The target is a glutaredoxin family protein from Chloroflexota.

Target sequence: MAADPADEVEVVLYMGTDCHLCQIARHLLLALRRSIPFRLREVEIASDPDLERRYLLEVPVIEVDGEVAAQAPVKIEAVRAAVVRARLRRAALG

Starting antibody Fv, numbered sequentially along each chain: VH: EVQLVESGGGLVQPGGSLRLSCAASGFTFSKNEMNWVRQAPGKGLEWVSYISPSGSKIYYADSVKGRFTISRDNAKNSLYLQMNSLRAEDTAVYYCARVFLDYSDDPDEEGYPYWGQGTLVTVSS VL: DIVMTQSPLSLPVTPGEPASISCRSSQSLLYSDGNNMLDWYLQKPGQSPQLLIYLSSNRESGVPDRFSGSGSGTDFTLKISRVEAEDVGVYYCMQILYPYTFGQGTRLEIK

A model of the two together, with the target as the first chain:
């Protein structure tokens, strides 16, 4: 099936090593994706010194199409709203 | 497919020791928190121990602190439980468990909690 | 240390009748986003536990719609609108906030 451009919205979860709050955020994002489509990419900040410097004390951090939508404590309704807006933007550009 | 296979259970006398192993496959083991959960015959589930993905954060139930040691070897996709000073009350089926939604490399596939089949530990004189 | 308390611990039910299981936590499971960090599991005889309900109210894939979860904060309920023979087993609530703990379990049996 051809992919819906709106379904290509990218949500990025930046995670720290051994971060249980990050695992909770991951759980919430996977549950959200069951109701509203998006791609999820998980990024361990320890793998990149620039990301670690930027986010070390702030993980989990959630970006939607490159814009920060939530930080700890994660408000998943803010992420849902950001995904809806991003889906609408991609559908309009289609 | 996800598999968690426990081994190392058996019959042991009080005060003895056993080492349980859990071989994991079908998911990225090193990115997942892992747990041991036990169930005494005819009884409910009891969480035993937790270990973080790197192994640096470890927690135990009060009933096993000082006697049990959880560990993992991410290179071998393996989880372990060293059980010392065993008591009759430790008699149970021990499950290796992933209780959170799993990390998935497939953007269209979501993970779910998975429990092994368990290994029986019997502590009896 | 979040203590989970289930009631009843034993639940004999006539087939076709409703069933209700309560779970209470010693502290709020409500996360900052409005989700309750509580799952429900069913352990059928001779099987490993299987997820039924996640985040208090969401049915896992393949779970019949006669199962529903509700509640918020410290008080949660699992309901079965019409019990069937295949529903026998032990039901557990589990908090997933940190660290994990289970309720004592509710054994559902057919009268």
């Amino acid at each position: 099936m051809a992919a819906d451009p709106a379904d290509e919205v990218e949500v990025v979860l930046y995670m720290g090593t051994d971060c249980h709050l990050c695992q909770i955020a991951r759980h919430l994002l996977l549950a959200l994706r069951r109701s509203i489509p998006f791609r999820l990419r998980e990024v361990e900040i320890a793998s990149d010194p620039d990301l670690e410097r930027r986010y070390l004390l702030e993980v989990p951090v959630i970006e939607v199409d490159g814009e920060v939508a939530a930080q700890a404590p994660v408000k998943i309704e803010a992420v849902r709203a950001a995904v809806v807006r991003a889906r609408l933007r991609r559908a309009a550009l289609g | 497919e996800v598999q968690l296979v426990e081994s190392g259970g058996g019959l042991v006398q009080p005060g003895g020791s056993l080492r349980l192993s859990c071989a994991a496959s079908g998911f990225t083991f090193s990115k997942n928190e892992m747990n041991w959960v036990r169930q005494a015959p005819g009884k409910g589930l009891e969480w035993v121990s937790y270990i973080s993905p790197s192994g640096s954060k470890i927690y135990y139930a009060d009933s096993v602190k000082g006697r049990f040691t959880i560990s993992r070897d991410n290179a071998k996709n393996s989880l372990y439980l060293q059980m010392n000073s065993l008591r009759a009350e430790d008699t149970a089926v021990y499950y290796c468990a992933r209780v959170f939604l799993d990390y998935s490399d497939d953007p269209d596939e979501e993970g779910y909690p998975y429990w092994g089949q368990g290994t029986l530990v019997t502590v009896s004189s | 240390d979040i203590v989970m308390t289930q009631s009843p611990l034993s639940l004999p039910v006539t087939p076709g009748e409703p069933a209700s299981i309560s779970c209470r936590s010693s502290q709020s499971l409500l996360y900052s986003d409005g989700n309750n960090m509580l799952d429900w599991y069913l352990q059928k005889p001779g099987q490993s536990p299987q997820l039924l309900i996640y985040l208090s109210s969401n049915r896992e894939s393949g779970v019949p719609d006669r199962f529903s979860g509700s509640g918020s904060g410290t008080d949660f309920t699992l309901k079965i609108s019409r019990v069937e023979a295949e529903d026998v087993g032990v039901y557990y609530c589990m908090q997933i906030l940190y660290p994990y703990t289970f309720g004592q379990g509710t054994r559902l049996e057919i009268k």

All structures and binding effects here are model predictions, and experiments might show otherwise.

Problem: Classify the predicted effect of VH F100N with VH D102E on binding as increased, decreased or unchanged.

Solution: Decreased. These CDR-H3 replacements trade an aromatic ring for a polar amide and lengthen an acid. Neither the starting design nor the mutant docks convincingly, so contacts cannot explain the drop.

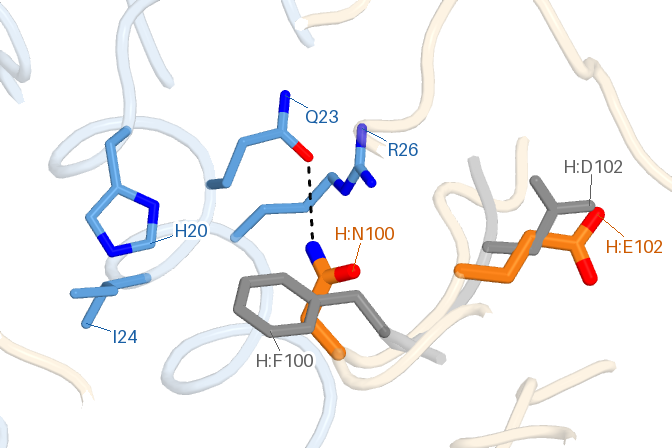
VH F100N and D102E near target H20, Q23, I24 and R26, with old side chains gray, new ones orange and target residues blue. Only one of the repeated predictions is pictured each time, with dashes for its possible hydrogen bonds; the description keeps to bonds found in a majority of the models.

Problem: Say we engineer VL L30V and VL N35F into the starting design. Is a gain, a loss or no real change predicted?

Solution: A large gain, and this mutant becomes the running best. A credible pose emerges, with VL F35 in CDR-L1 resting against target I76, while VL V30 makes no lasting contact. A ring plausibly suits that hydrophobic helix residue better than an amide, though neither replacement is tested alone.

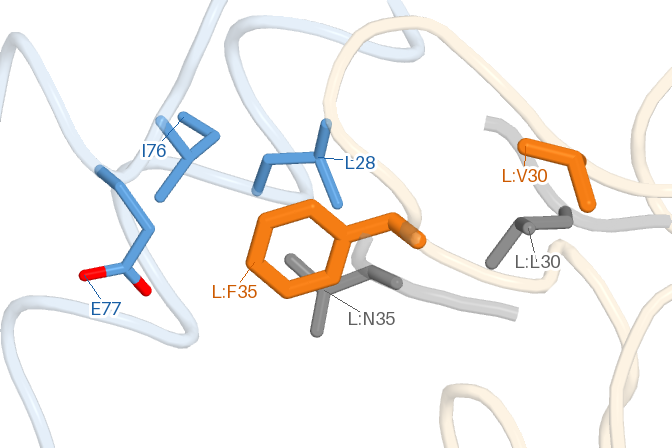
VL N35F and L30V with target L28, I76 and E77.

Problem: Before I put VH S52D on the order sheet, is it expected to hurt binding?

Solution: Yes, predicted binding suffers badly. VH S52 in CDR-H2 nestles against target loop residue D18 and hydrogen-bonds to it, whereas the mutant has no reliable pose. Aspartate probably fails because it puts one negative charge beside another.

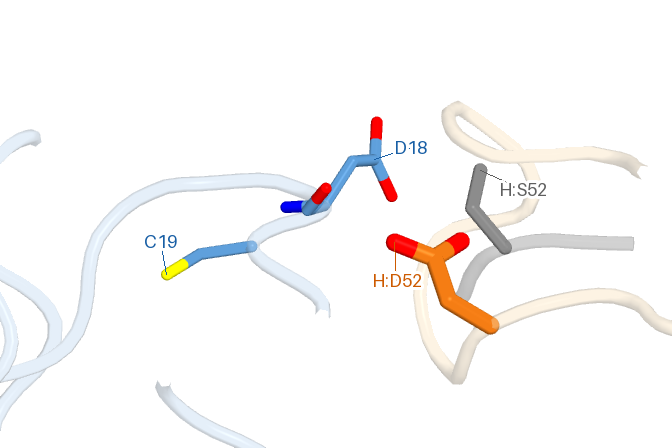
VH S52D, overlaid on the earlier design's pose, with target D18 and C19.

Problem: Assuming VH K31R with VL M37Y were built, would it be predicted to beat the running best?

Solution: Probably not; it falls far short. The backbone of VH K31 in CDR-H1 hydrogen-bonds to target Q23 and R26, and VL M37 in CDR-L1 lies against target I24. The mutant no longer docks convincingly. A rigid tyrosine may fit less readily than flexible methionine, but either replacement could be responsible.

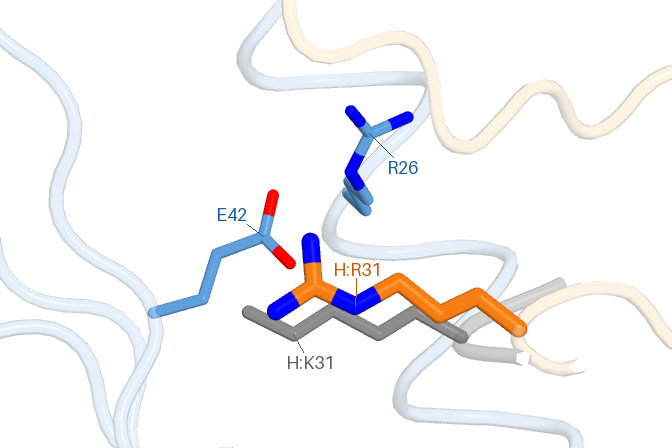
VH K31R with target R26 and E42.

Problem: What is the likely effect of VH F100S with VL Y54F?

Solution: A large predicted loss in binding. VH F100 covers target H20, Q23, I24 and H27 along a helix, while serine only grazes H27. At the VL framework position, phenylalanine keeps tyrosine's contact with target A31 and adds H27 and R34. The missing VH ring is the likelier cause, although this pair cannot settle it.

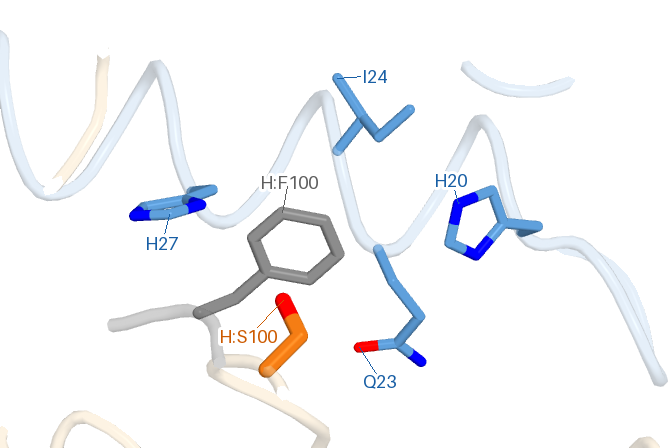
VH F100S with target H20, Q23, I24 and H27.

Problem: Is predicted binding increased, decreased or unchanged by VL Y98L?

Solution: Essentially unchanged, so the running best stands. This CDR-L3 tyrosine has no persistent target contact. Leucine reaches target H20, but VL L97 loses its backbone hydrogen bond there and VH Y103 leaves target L40, so the changes may cancel.

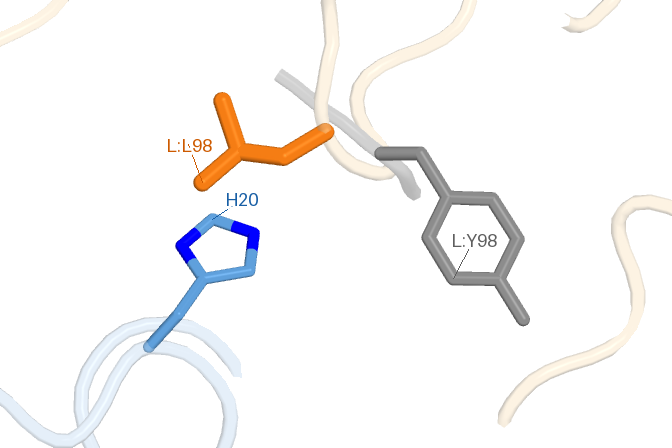
VL Y98L with target H20.

Problem: Say we engineer VH F100S alone. Does the model give a gain, a loss or no real change?

Solution: A large loss, with no dependable pose left. Removing the ring from target H20, Q23, I24 and H27 is thus damaging by itself, presumably because serine is too small to cover that helix face.

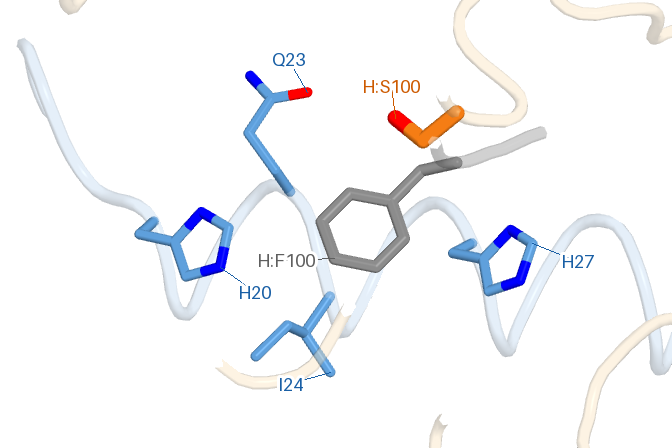
VH F100S with target H20, Q23, I24 and H27.

Problem: Before I order VH S54R, should I expect it to hurt binding?

Solution: No, it is predicted to help, and it joins the running best. In CDR-H2, arginine gives up serine's side-chain hydrogen bond to target D18 but keeps the backbone one and lies across target T17 and D18. VH S56 gains a backbone bond to D18, though a few other contacts lapse. A long, positive side chain plausibly complements this acidic loop.

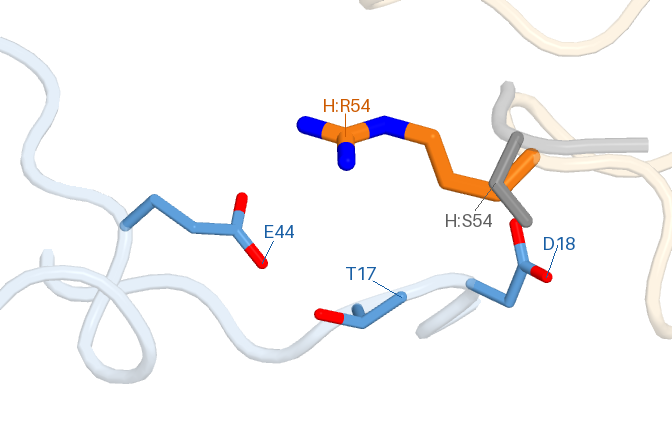
VH S54R with target T17, D18 and E44.

Problem: Would a mutant carrying VH S56W and VH F100P be expected to outdo the running best?

Solution: Probably not; it falls well short and has no trustworthy pose. Tryptophan removes a small hydroxyl side chain bonded to target D18, while proline removes the ring on the target helix and constrains the CDR-H3 backbone. Losing VH F100 could suffice, so the tryptophan's own effect is unknown.

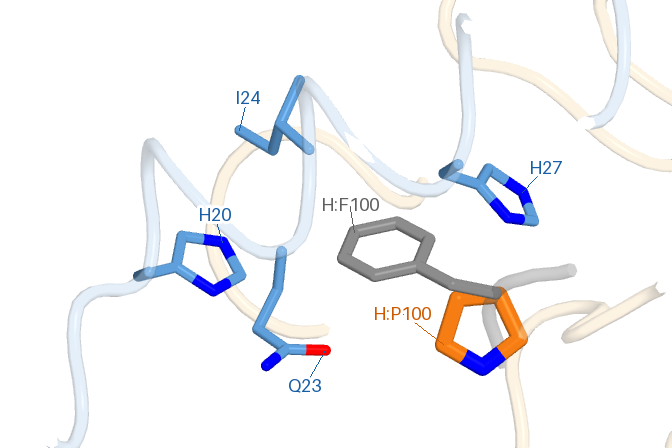
VH F100P with target H20, Q23, I24 and H27.

Problem: What is VH L101F likely to do?

Solution: Little to predicted binding, and it is not kept. Both CDR-H3 residues make a backbone hydrogen bond to target H27 and sit against target H27, L30 and A31, with phenylalanine also reaching R34. Either hydrophobic side chain seems adequate for this patch.

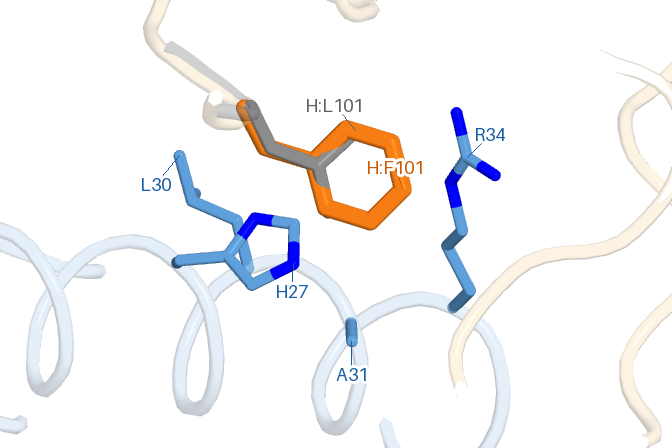
VH L101F with target H27, L30, A31 and R34.

Problem: Classify predicted binding after VH Y103E as increased, decreased or unchanged.

Solution: Increased, giving a new running best. The CDR-H3 tyrosine touches target L30, R33, L40 and E42, hydrogen-bonding to R33 and the L40 backbone. Glutamate keeps the L30 contact and forms a salt bridge with R33. Charge pairing here apparently outweighs the broader contact, even though salt bridges from VH E110 to target R33 and VL E60 to target R34 disappear.

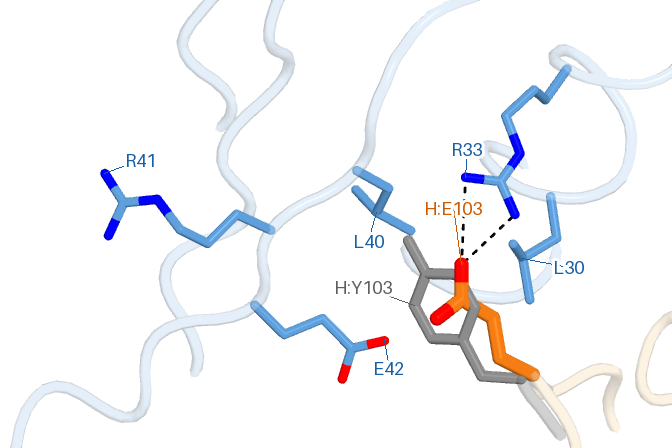
VH Y103E with target L30, R33, L40, R41 and E42.

Problem: Suppose we introduce VH L101E. Is the prediction a gain, a loss or no real change?

Solution: A large loss. Glutamate still touches target L30 and forms a salt bridge with R34, but it loses the contacts with H27 and A31, including the backbone hydrogen bond. Since leucine and phenylalanine perform alike, this position seems to need nonpolar bulk more than a charge pair.

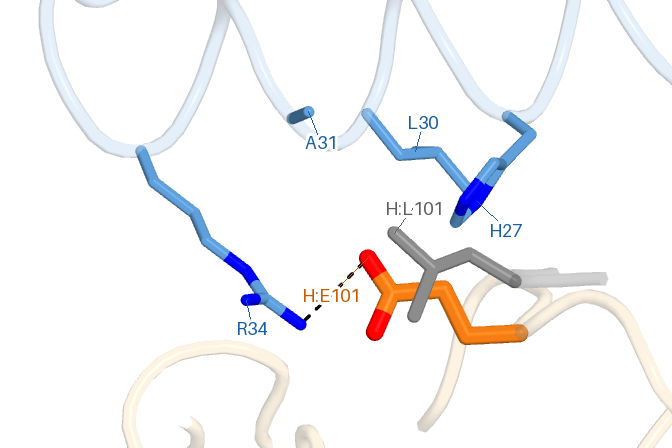
VH L101E with target H27, L30, A31 and R34.

Problem: Before VH N32T goes on the order sheet, is it predicted to hurt?

Solution: Yes, modelled binding suffers. This CDR-H1 asparagine hydrogen-bonds to target R26, whereas threonine merely brushes R26 and Q23. Neighbouring VH E33 also loses its backbone bond to Q23. The shorter, branched side chain probably cannot reproduce the amide's reach.

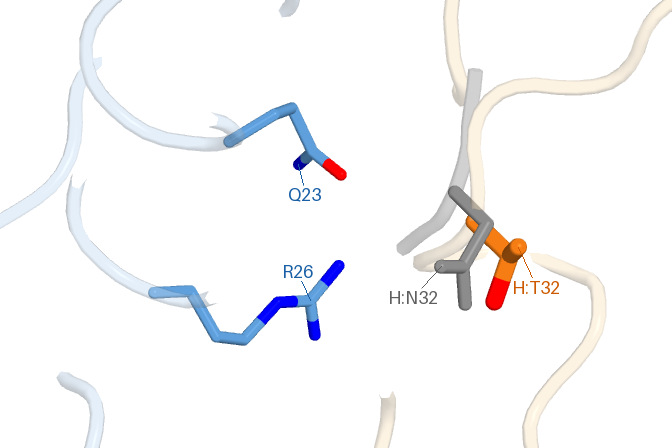
VH N32T with target Q23 and R26.

Problem: If VL Y100F were built, would it beat the running best in the model?

Solution: Probably not; they come out even, and tyrosine stays. This CDR-L3 residue only skims target H20, and phenylalanine makes no consistent contact, suggesting that the hydroxyl contributes little.

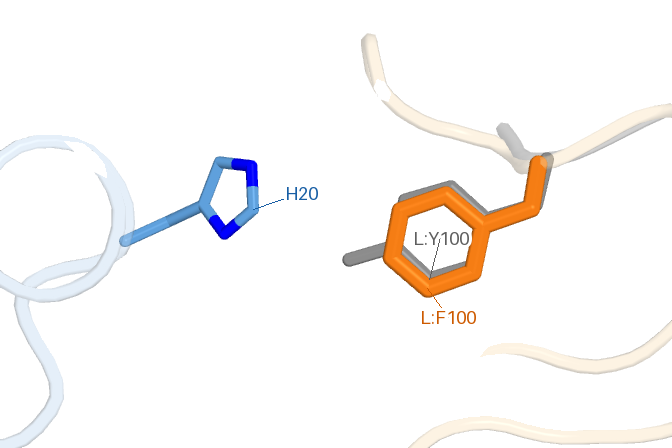
VL Y100F with target H20.

Problem: What is the likely effect of VL F35R with VL Y100R?

Solution: A large predicted loss in binding. VL F35 lies against target L28 and I76. Arginine retains I76 and pairs with target E77, but leaves L28 and approaches the positive target R80. VL D33 also loses its hold on E77, while VL R100 has no stable contact. Lost hydrophobic packing and repulsion may explain the result, but the two replacements cannot be separated.

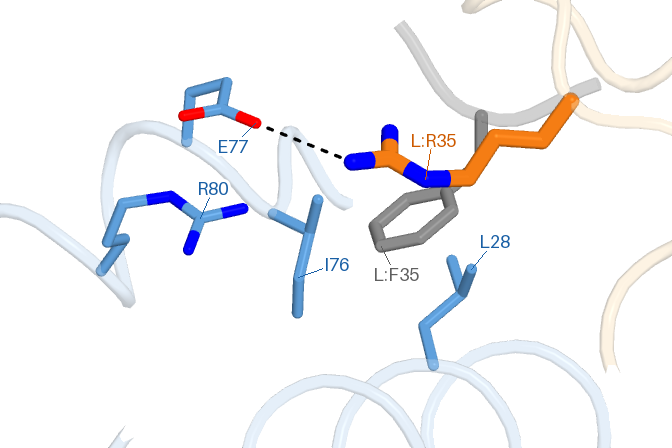
VL F35R with target L28, I76, E77 and R80.

The best design overall carries VL L30V, VL N35F, VH S54R and VH Y103E. It has a confidently modelled interface and is predicted to bind far better than the start.

Final sequence: VH: EVQLVESGGGLVQPGGSLRLSCAASGFTFSKNEMNWVRQAPGKGLEWVSYISPRGSKIYYADSVKGRFTISRDNAKNSLYLQMNSLRAEDTAVYYCARVFLDESDDPDEEGYPYWGQGTLVTVSS VL: DIVMTQSPLSLPVTPGEPASISCRSSQSLVYSDGFNMLDWYLQKPGQSPQLLIYLSSNRESGVPDRFSGSGSGTDFTLKISRVEAEDVGVYYCMQILYPYTFGQGTRLEIK

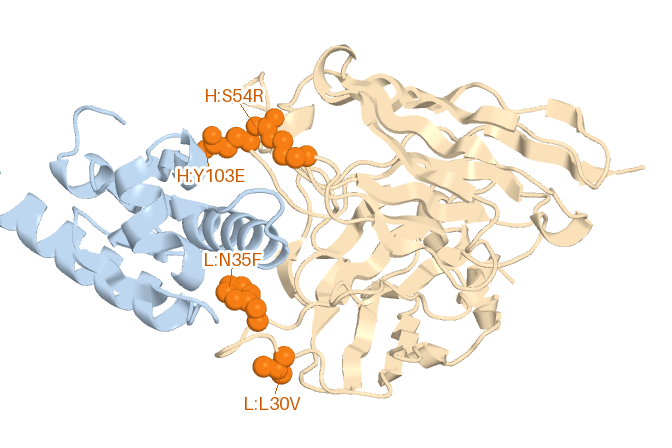
The final complex, with the target pale blue, the binder pale orange and side chains that differ from the start as orange spheres.

For this target, the predictions favor hydrophobic side chains along its helices: an aromatic at VH 100 over target H20, Q23, I24 and H27, and leucine or phenylalanine at VH 101 against H27, L30 and A31. Phenylalanine at VL 35, beside target L28 and I76, also appears useful, though that evidence comes from paired replacements.

Around this core, they favor matched polar groups. VH S52 and VH R54 hold target D18, with the arginine also pairing with target E44 in the final model. VH N32 hydrogen-bonds to target R26, and VH E103 pairs with target R33. VL 98 and VL 100 tolerate the nonpolar replacements tried, without benefit. The predictions argue against an acid at VH 52, a small residue at VH 100, threonine at VH 32, and giving up hydrophobic packing at VH 101 for a salt bridge.